The target is the centromere-binding protein ParB C-terminal domain-containing protein from Mycobacteriaceae.

Target sequence: MCAAGKDIGVGRSVPGRKSVDILLSVPEELKERMVNTIAWTRPHTGISTQQQFIRKAMADLCDQLEHDYNGSRTFEPPVALDE

Starting nanobody, numbered sequentially along the chain: EVQLLESGGGEVQPGGSLRLSCAASGFPLILMYMSWYRQAPGKQREWVSTIFSSGRISYAESVKGRFTISRDNAKNTLYLQMSSLRAEDTAVYYCAAVLPEYGSSDYSDEKAYDYWGQGTLVTVKP

Here is the predicted structure of the unmutated complex.
């Protein structure tokens, strides 16, 4: 009985916005490069965590490829394609 | 937790210029898709411009060449530089934001945005 009354005010949860985990192995040099970039650019960007950095990188690359190859629209799932 | 506050509205003559500001707090705006919207009295809210988290920019055809969207990430502030203003630009201007992972691919659809400012009035005299 708890979901129906919780859509009031700033910061309201949107149903279906769940996090999932991605396990990612990266070369040590790339991780160090990321950590150092975050630390030195924080006064300019406000990015302060590895999660913020990685999520931005993923979203920006998706946006770039969607812009370049799909008219700035999200791609359909591959299963939706005709055979 | 994300809060947006517009400022810089006022009265201006036709052909004049104005710069709107949108101060963001609670989250770095470099991480967000951000847009300007406007609403004239009695009309639907209309998309004006978007700046993507990557820095890519898009404009509505009606303002292209006259308006410039920009951001200052260090000040966490979005701007709209308006020039060659016309009577039809009279409206309350709003800034809006959404995290890209939660936004729709249709950035001109106002339902794509989770956070909205209260608006600032721009009046272009007849």
């Amino acid at each position: 009985m708890c979901a129906a009354g919780k859509d009031i005010g700033v910061g309201r949860s949107v149903p279906g916005r769940k996090s999932v985990d991605i396990l990612l192995s990266v070369p040590e040099e790339l991780k160090e490069r990321m950590v150092n970039t975050i630390a030195w650019t924080r006064p300019h960007t406000g990015i302060s965590t590895q999660q913020q950095f990685i999520r931005k990188a993923m979203a920006d690359l998706c946006d770039q490829l969607e812009h370049d190859y799909n008219g700035s629209r999200t791609f359909e799932p591959p299963v939706a394609l005709d055979e | 937790e994300v809060q947006l506050l517009e400022s810089g509205g006022g009265e201006v003559q036709p052909g004049g210029s104005l710069r709107l500001s949108c101060a963001a707090s609670g989250f770095p705006l470099i991480l967000m898709y951000m847009s300007w919207y406007r609403q004239a009295p009695g009309k639907q809210r209309e998309w004006v411009s978007t700046i993507f988290s990557s820095g890519r920019i898009s404009y509505a055809e009606s303002v292209k060449g006259r308006f410039t969207i920009s951001r200052d990430n260090a000040k966490n502030t979005l701007y709209l530089q308006m020039s060659s203003l016309r009577a039809e630009d009279t409206a309350v201007y709003y800034c809006a934001a959404v995290l890209p992972e939660y936004g729709s691919s249709d950035y001109s659809d106002e339902k794509a945005y989770d956070y909205w400012g209260q608006g600032t009035l721009v009046t272009v005299k007849p």

All structures, and all verdicts on whether a mutation helps or harms binding, are computed rather than measured.

What does I30N/R56N/Y102D do to the starting nanobody? Predicted affinity is far lower. Originally, binder Ile30 rests against target Thr45, Ile47 and Lys56, binder Arg56 forms a salt bridge with target Asp63 and a hydrogen bond with His67, and binder Tyr102 lies against target Arg17. The variant cannot be placed reliably on the target, and no single mutation can be blamed.

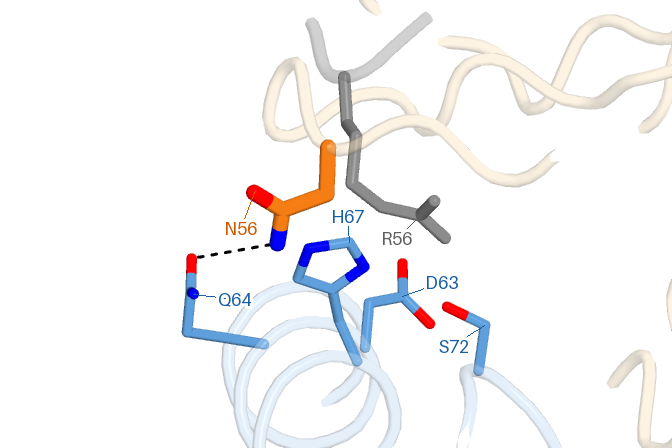
R56N is shown with the old side chain in gray, the new one in orange, and target Asp63, Gln64, His67 and Ser72 in blue. The close-ups each come from a single predicted structure, whose polar contacts are dashed; the text counts only contacts that most of the models share.

How does L29V/Y33N/D106G compare with the start? It outperforms it in silico and becomes the current lead. Binder Tyr33 only grazes target Ala59 and Asp63, and the smaller Asn33 has no lasting contact. Binder positions 29 and 106 have none before or after, so the contacts do not explain the gain.

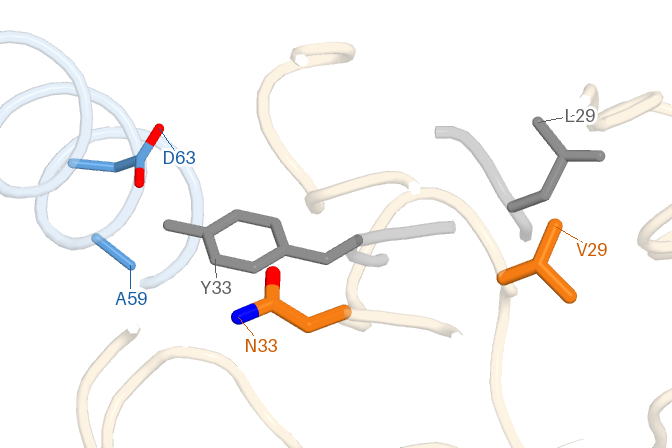
Y33N and L29V are shown with target Ala59 and Asp63.

What happens when N33D/G103A is added to the current lead? The predicted effect is negative. Neither binder position engages the target steadily, before or after. An aspartate at 33 might be unwelcome near target Asp63, but no contact shows this.

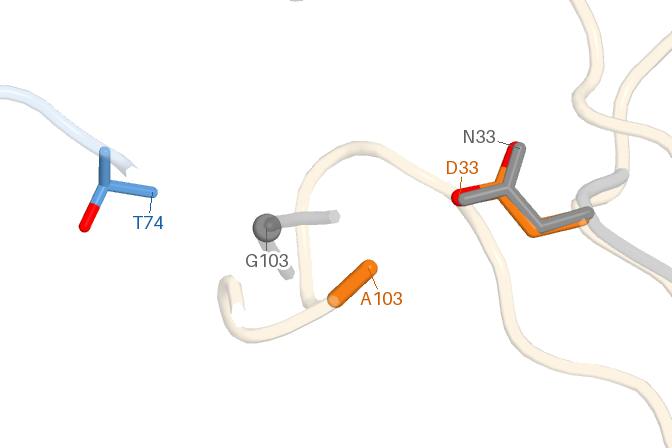
G103A and N33D appear with target Thr74.

Does R56Q/S105H change predicted affinity? It lowers it. Binder Gln56 hydrogen-bonds to target Gln64 in place of the arginine's bonds to Asp63 and His67, and binder Ser54 also loses its hydrogen bond to Asp63. Binder Ser105 sits against target Thr74, whereas His105 only brushes Ser72 and Thr74. The weakened hold on Asp63 is a plausible cause.

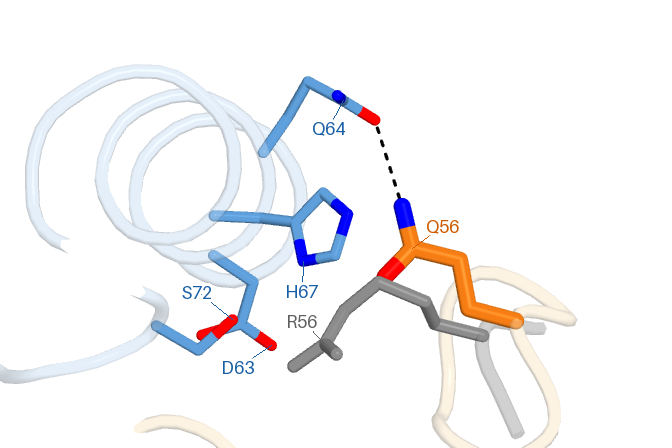
R56Q is shown among target Asp63, Gln64, His67 and Ser72.

How does P100A/S108T fare? Predicted affinity is higher, and both mutations join the current lead. In the binder's CDR3, Pro100 presses against target Ala59, while Ala100 hardly reaches it, and position 108 has no stable contact in either form. Removing the proline may let the loop settle more comfortably, though the contacts offer no clear reason.

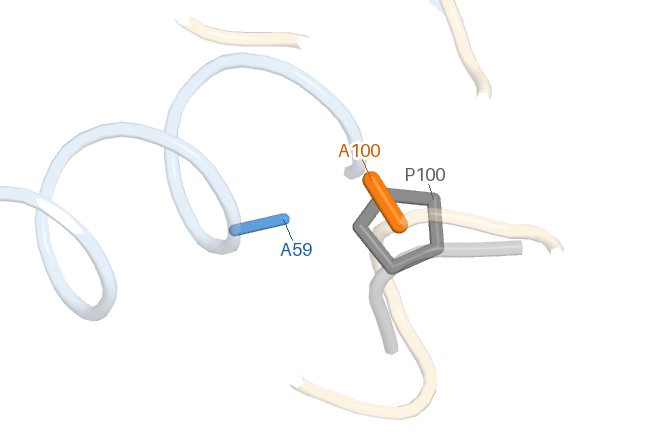
P100A is shown beside target Ala59.

What comes of restoring three original residues with N33Y/A100P/T108S? The variant underperforms badly in silico. Binder Tyr33 again skims target Ala59 and Asp63, and binder Pro100 again meets Ala59. However, the nanobody shifts, and its Ser53 and Ser54 lose hydrogen bonds to target Lys56 and Asp63, respectively. Extra bulk near Ala59 may keep CDR2 from seating well.

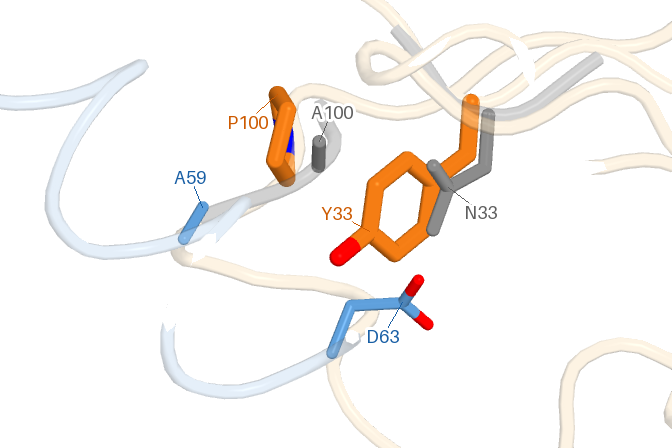
A100P and N33Y appear with target Ala59 and Asp63.

What is the predicted effect of Y102R/S105H? It is negative. Binder Tyr102 lies against target Arg17, whereas Arg102 brings a like charge close to it, and the salt bridge from binder Asp114 to Arg17 disappears. Binder His105 keeps the serine's contact with target Arg73 but not with Thr74. Repulsion at Arg17 probably contributes, and new packing of binder Ala74 against target His44 does not make up the loss.

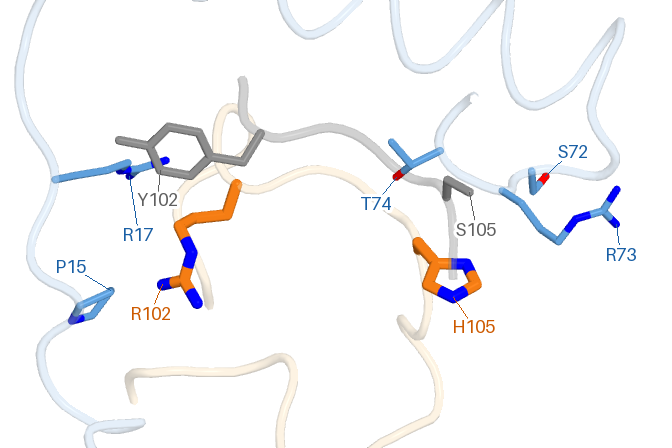
S105H and Y102R are shown with target Pro15, Arg17, Ser72, Arg73 and Thr74.

Where does F52R/S53R/Y115H leave predicted affinity? It falls far below that of the current lead. There, binder Ser53 hydrogen-bonds to target Lys56 and Asp60, binder Phe52 lightly touches target Asp63, and binder Tyr115 has no steady partner. The variant has no dependable binding position. Two long, positive side chains may not fit so close to target Lys56, despite the acidic residues nearby.

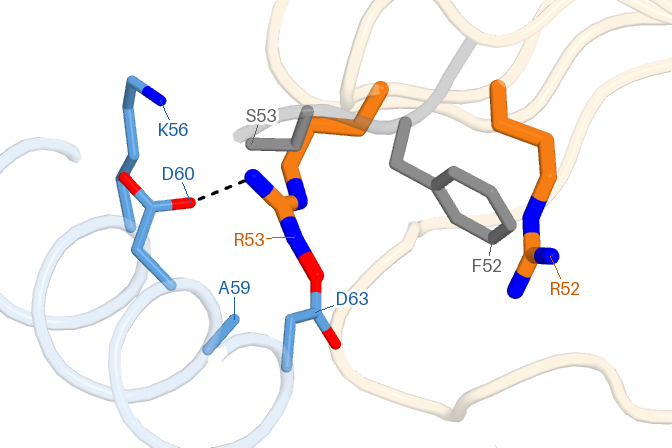
S53R and F52R appear with target Lys56, Ala59, Asp60 and Asp63.

How does the current lead respond to S54D/D114Y? The predicted effect is strongly negative. Binder Ser54 hydrogen-bonds to target Asp60 and Asp63, while Asp54 merely rests against Asp60. Binder Tyr114 trades the salt bridge with target Arg17 for contact with Val14. The nanobody moves, and its Arg56 loses the salt bridge to Asp63. Placing an acid among acids and removing Arg17's partner could both be costly.

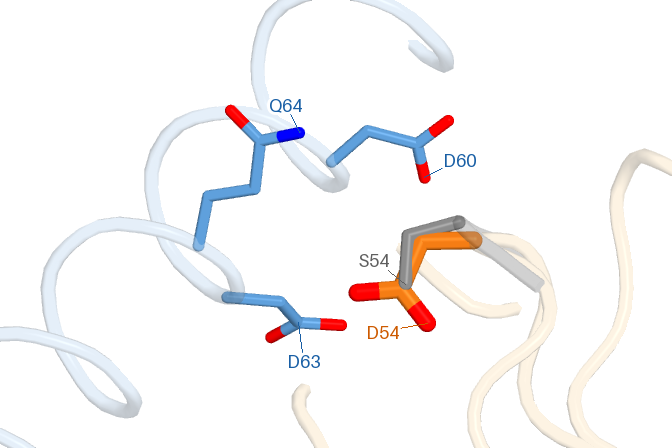
S54D is shown with target Asp60, Asp63 and Gln64.

What follows from shrinking two CDR1 residues with P28G/I30V? This variant underperforms in silico. Binder Pro28 sits against target Gly46, whereas Gly28 only grazes Thr45. Binder Val30 keeps the isoleucine's contacts with target Thr45, Ile47 and Lys56, including the backbone hydrogen bond to Lys56. Losing the proline's packing and rigidity is one explanation, although valine also buries less surface.

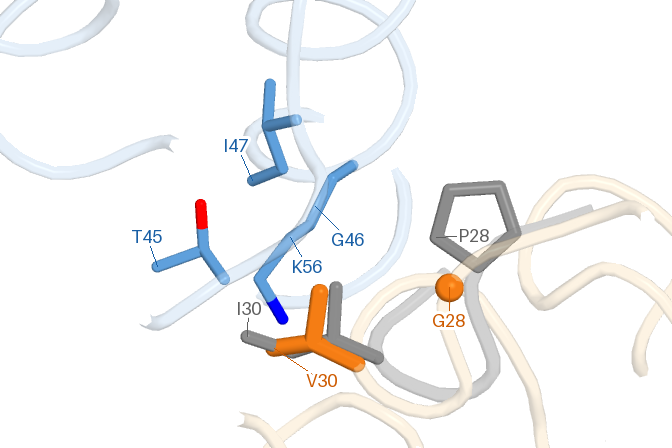
I30V and P28G appear with target Thr45, Gly46, Ile47 and Lys56.

Does V98I/G103A make a difference? The predicted effect is positive, and this variant becomes the current lead. Binder Ile98 just reaches target Arg17, where Val98 has no steady contact, and binder position 103 still has no partner. Binder Glu101 now packs against target Arg55 as well as pairing with its charge, which suggests a subtle adjustment of CDR3. G103A also appears in the underperforming N33D/G103A, so it does not guarantee a gain.

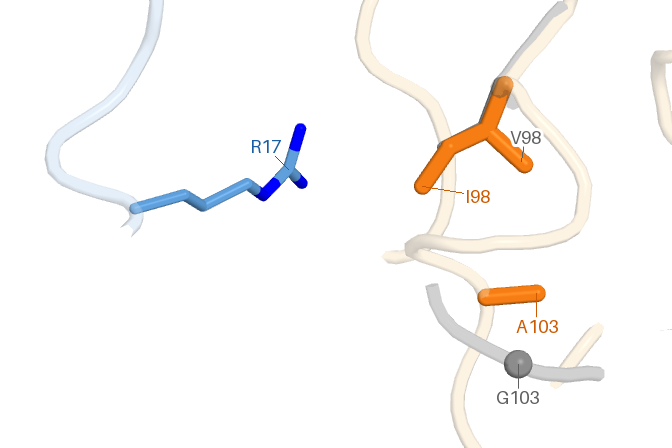
V98I and G103A are shown with target Arg17.

How does S54N/R56N/D114T compare with this lead? Its predicted affinity is much lower. In a shifted complex, both new binder asparagines hydrogen-bond to target Gln64, replacing the bonds that binder Ser54 and Arg56 make to target Asp60, Asp63 and His67. Binder Thr114 loses the salt bridge to target Arg17. Neutral hydrogen bonds to Gln64 seem a poor substitute, as with R56Q earlier.

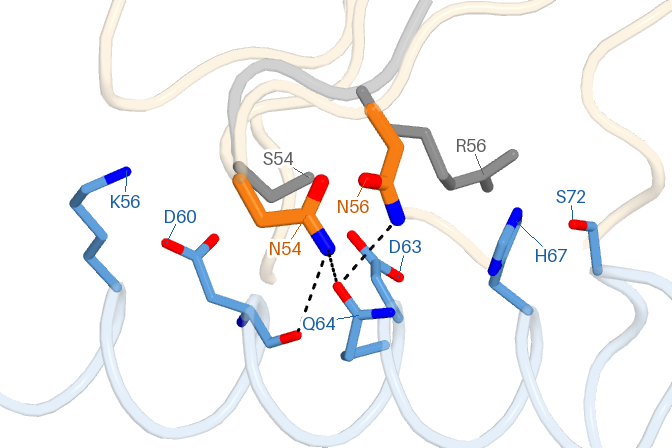
S54N and R56N appear with target Lys56, Asp60, Asp63, Gln64 and His67.

What does S53G/E101R do? It underperforms the current lead by a wide margin in silico. Binder Gly53 keeps the backbone hydrogen bond to target Lys56 but lacks the hydroxyl that bonds to Lys56 and Asp60. Binder Arg101 still lies against target Arg55, but like charges replace the salt bridge. Either change could drive the accompanying shift, in which binder Arg56 loses its hydrogen bond to target His67.

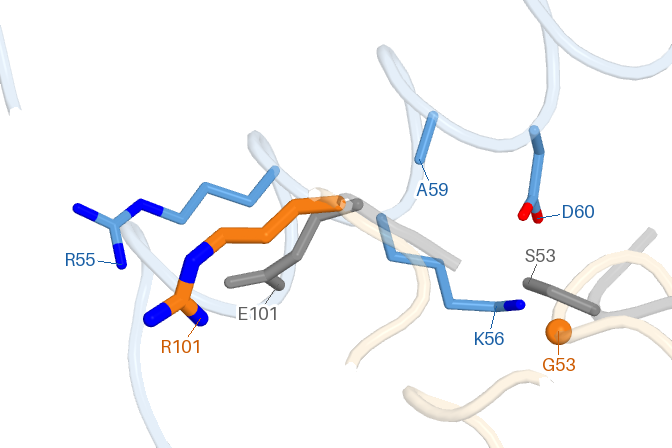
E101R and S53G are shown with target Arg55, Lys56, Ala59 and Asp60.

What about F52D/R56Q/E101G? Predicted affinity drops sharply. Binder Asp52 puts a negative charge near target Asp63, where the phenylalanine provides packing. Binder Gln56 retains only packing against target His67, and binder Gly101 gives up target Arg55. The nanobody repositions, and its Ser53 and Ser54 lose hydrogen bonds to target Lys56 and Asp60. New bonds from binder Ser104 to target Glu66 and Ser72 apparently cannot offset the poorer charge matching.

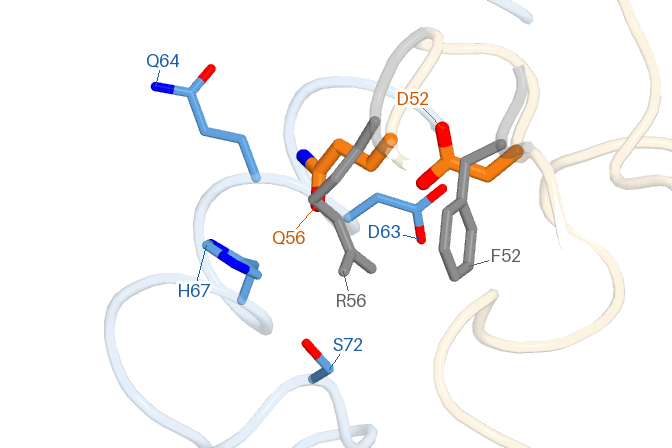
R56Q and F52D appear with target Asp63, Gln64, His67 and Ser72.

How does P28W/L31I perform? The predicted effect is large and negative. Binder Trp28 spreads across target Pro43 to Gly46, where proline meets only Gly46. Binder Ile31 keeps the leucine's contact with target Ile47 but loses Gln52 and Lys56. The complex shifts: binder Arg56 gains a hydrogen bond to target Ser72, while the backbone bond between binder Ala74 and target His44 breaks. Here, shape seems to matter more than broader coverage.

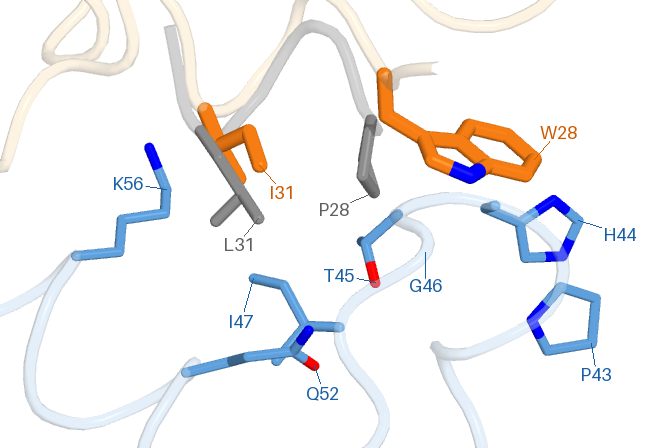
P28W and L31I are shown with target Pro43 to Ile47, Gln52 and Lys56.

Which way does S53G/S54Y move predicted affinity? It goes steeply down. Binder Gly53 again keeps only its backbone bond to target Lys56. Binder Tyr54 lies across target Asp60, Asp63 and Gln64 without the serine's hydrogen bonds. Binder Arg56 gains a bond to target Ser72 but loses its salt bridge to Asp63. Although binder Arg71 is no longer close to the like-charged target Lys56, the lost polar network probably counts for more.

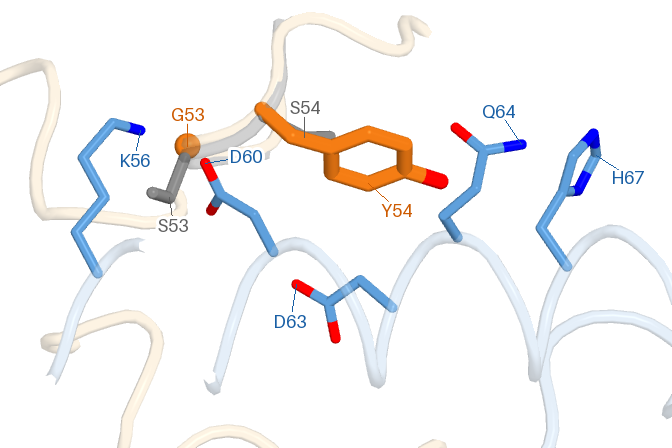
S54Y and S53G appear with target Lys56, Asp60, Asp63, Gln64 and His67.

What results from I30W/F52T? In silico, the variant greatly underperforms. Binder Trp30 keeps the isoleucine's partners, binder Thr52 adds a hydrogen bond to target Asp63, and binder Arg56 gains one to target Ser72. Yet binder Ser53 loses a hydrogen bond to target Lys56, and binder Ala74 loses its backbone bond to target His44. The bulky tryptophan may disturb these neighbors, though its effect cannot be separated from that of F52T.

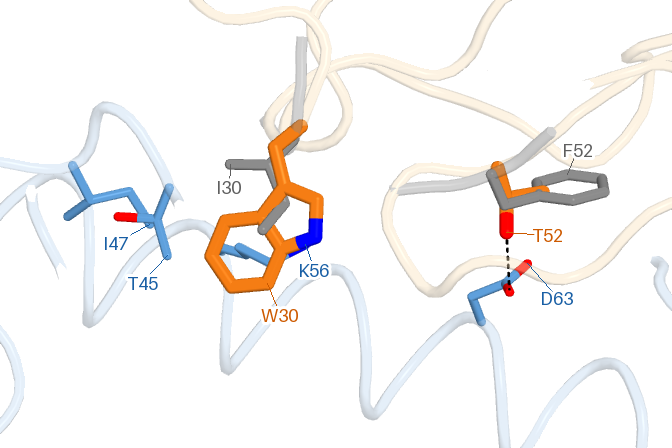
I30W and F52T are shown with target Thr45, Ile47, Lys56 and Asp63.

How do the added charges of I30D/S54K play out? Predicted affinity is far lower. In the current lead, binder Ile30 nestles against target Thr45, Ile47 and Lys56, and binder Ser54 bonds to target Asp60 and Asp63. No trustworthy arrangement emerges for the variant. Both new charges look complementary to their neighbors, but aspartate probably suits nonpolar packing poorly, and lysine may be too long for the serine's place.

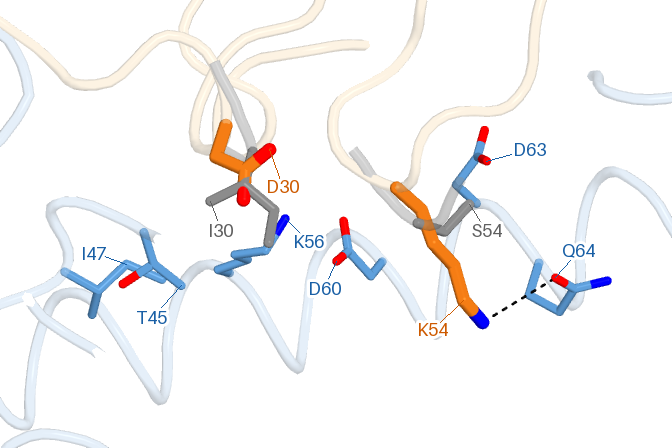
I30D and S54K appear with target Thr45, Ile47, Lys56, Asp60, Asp63 and Gln64.

The best design overall carries L29V/Y33N/V98I/P100A/G103A/D106G/S108T. It far outperforms the starting nanobody in silico, and its interface is predicted with confidence.

Final sequence: EVQLLESGGGEVQPGGSLRLSCAASGFPVILMNMSWYRQAPGKQREWVSTIFSSGRISYAESVKGRFTISRDNAKNTLYLQMSSLRAEDTAVYYCAAILAEYASSGYTDEKAYDYWGQGTLVTVKP

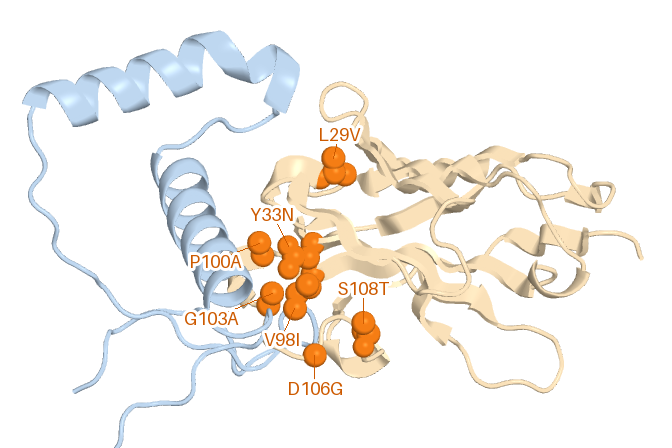
The final complex is shown with the target in pale blue, the binder in pale orange, and the side chains that differ from the start as orange spheres.

Against this target, the predictions favor a binder that matches the helical face running from Gln52 to His67. In CDR2, that means small hydroxyl side chains at binder positions 53 and 54 for target Lys56, Asp60 and Asp63, with binder Phe52 against Asp63 and binder Arg56 reaching Asp63 and His67. In CDR3, they favor acidic binder residues at 101 and 114 opposite target Arg55 and Arg17, supported by binder Tyr102 on Arg17 and binder Ser105 on target Arg73 and Thr74. In CDR1, the moderately sized nonpolar Pro28, Ile30 and Leu31 cover target Thr45 to Ile47, Gln52 and Lys56, while the backbone of binder Ala74 pairs with target His44.

The predictions disfavor like charges beside target Arg17, Arg55, Asp60 or Asp63, neutral replacements for the salt bridges, and very bulky or charged residues at binder positions 30, 53 and 54. Because every variant combines mutations, these preferences are inferences. The predicted gains come from leaving the main contacts intact and making changes around them, including smaller binder residues at 33 and 100 near target Ala59.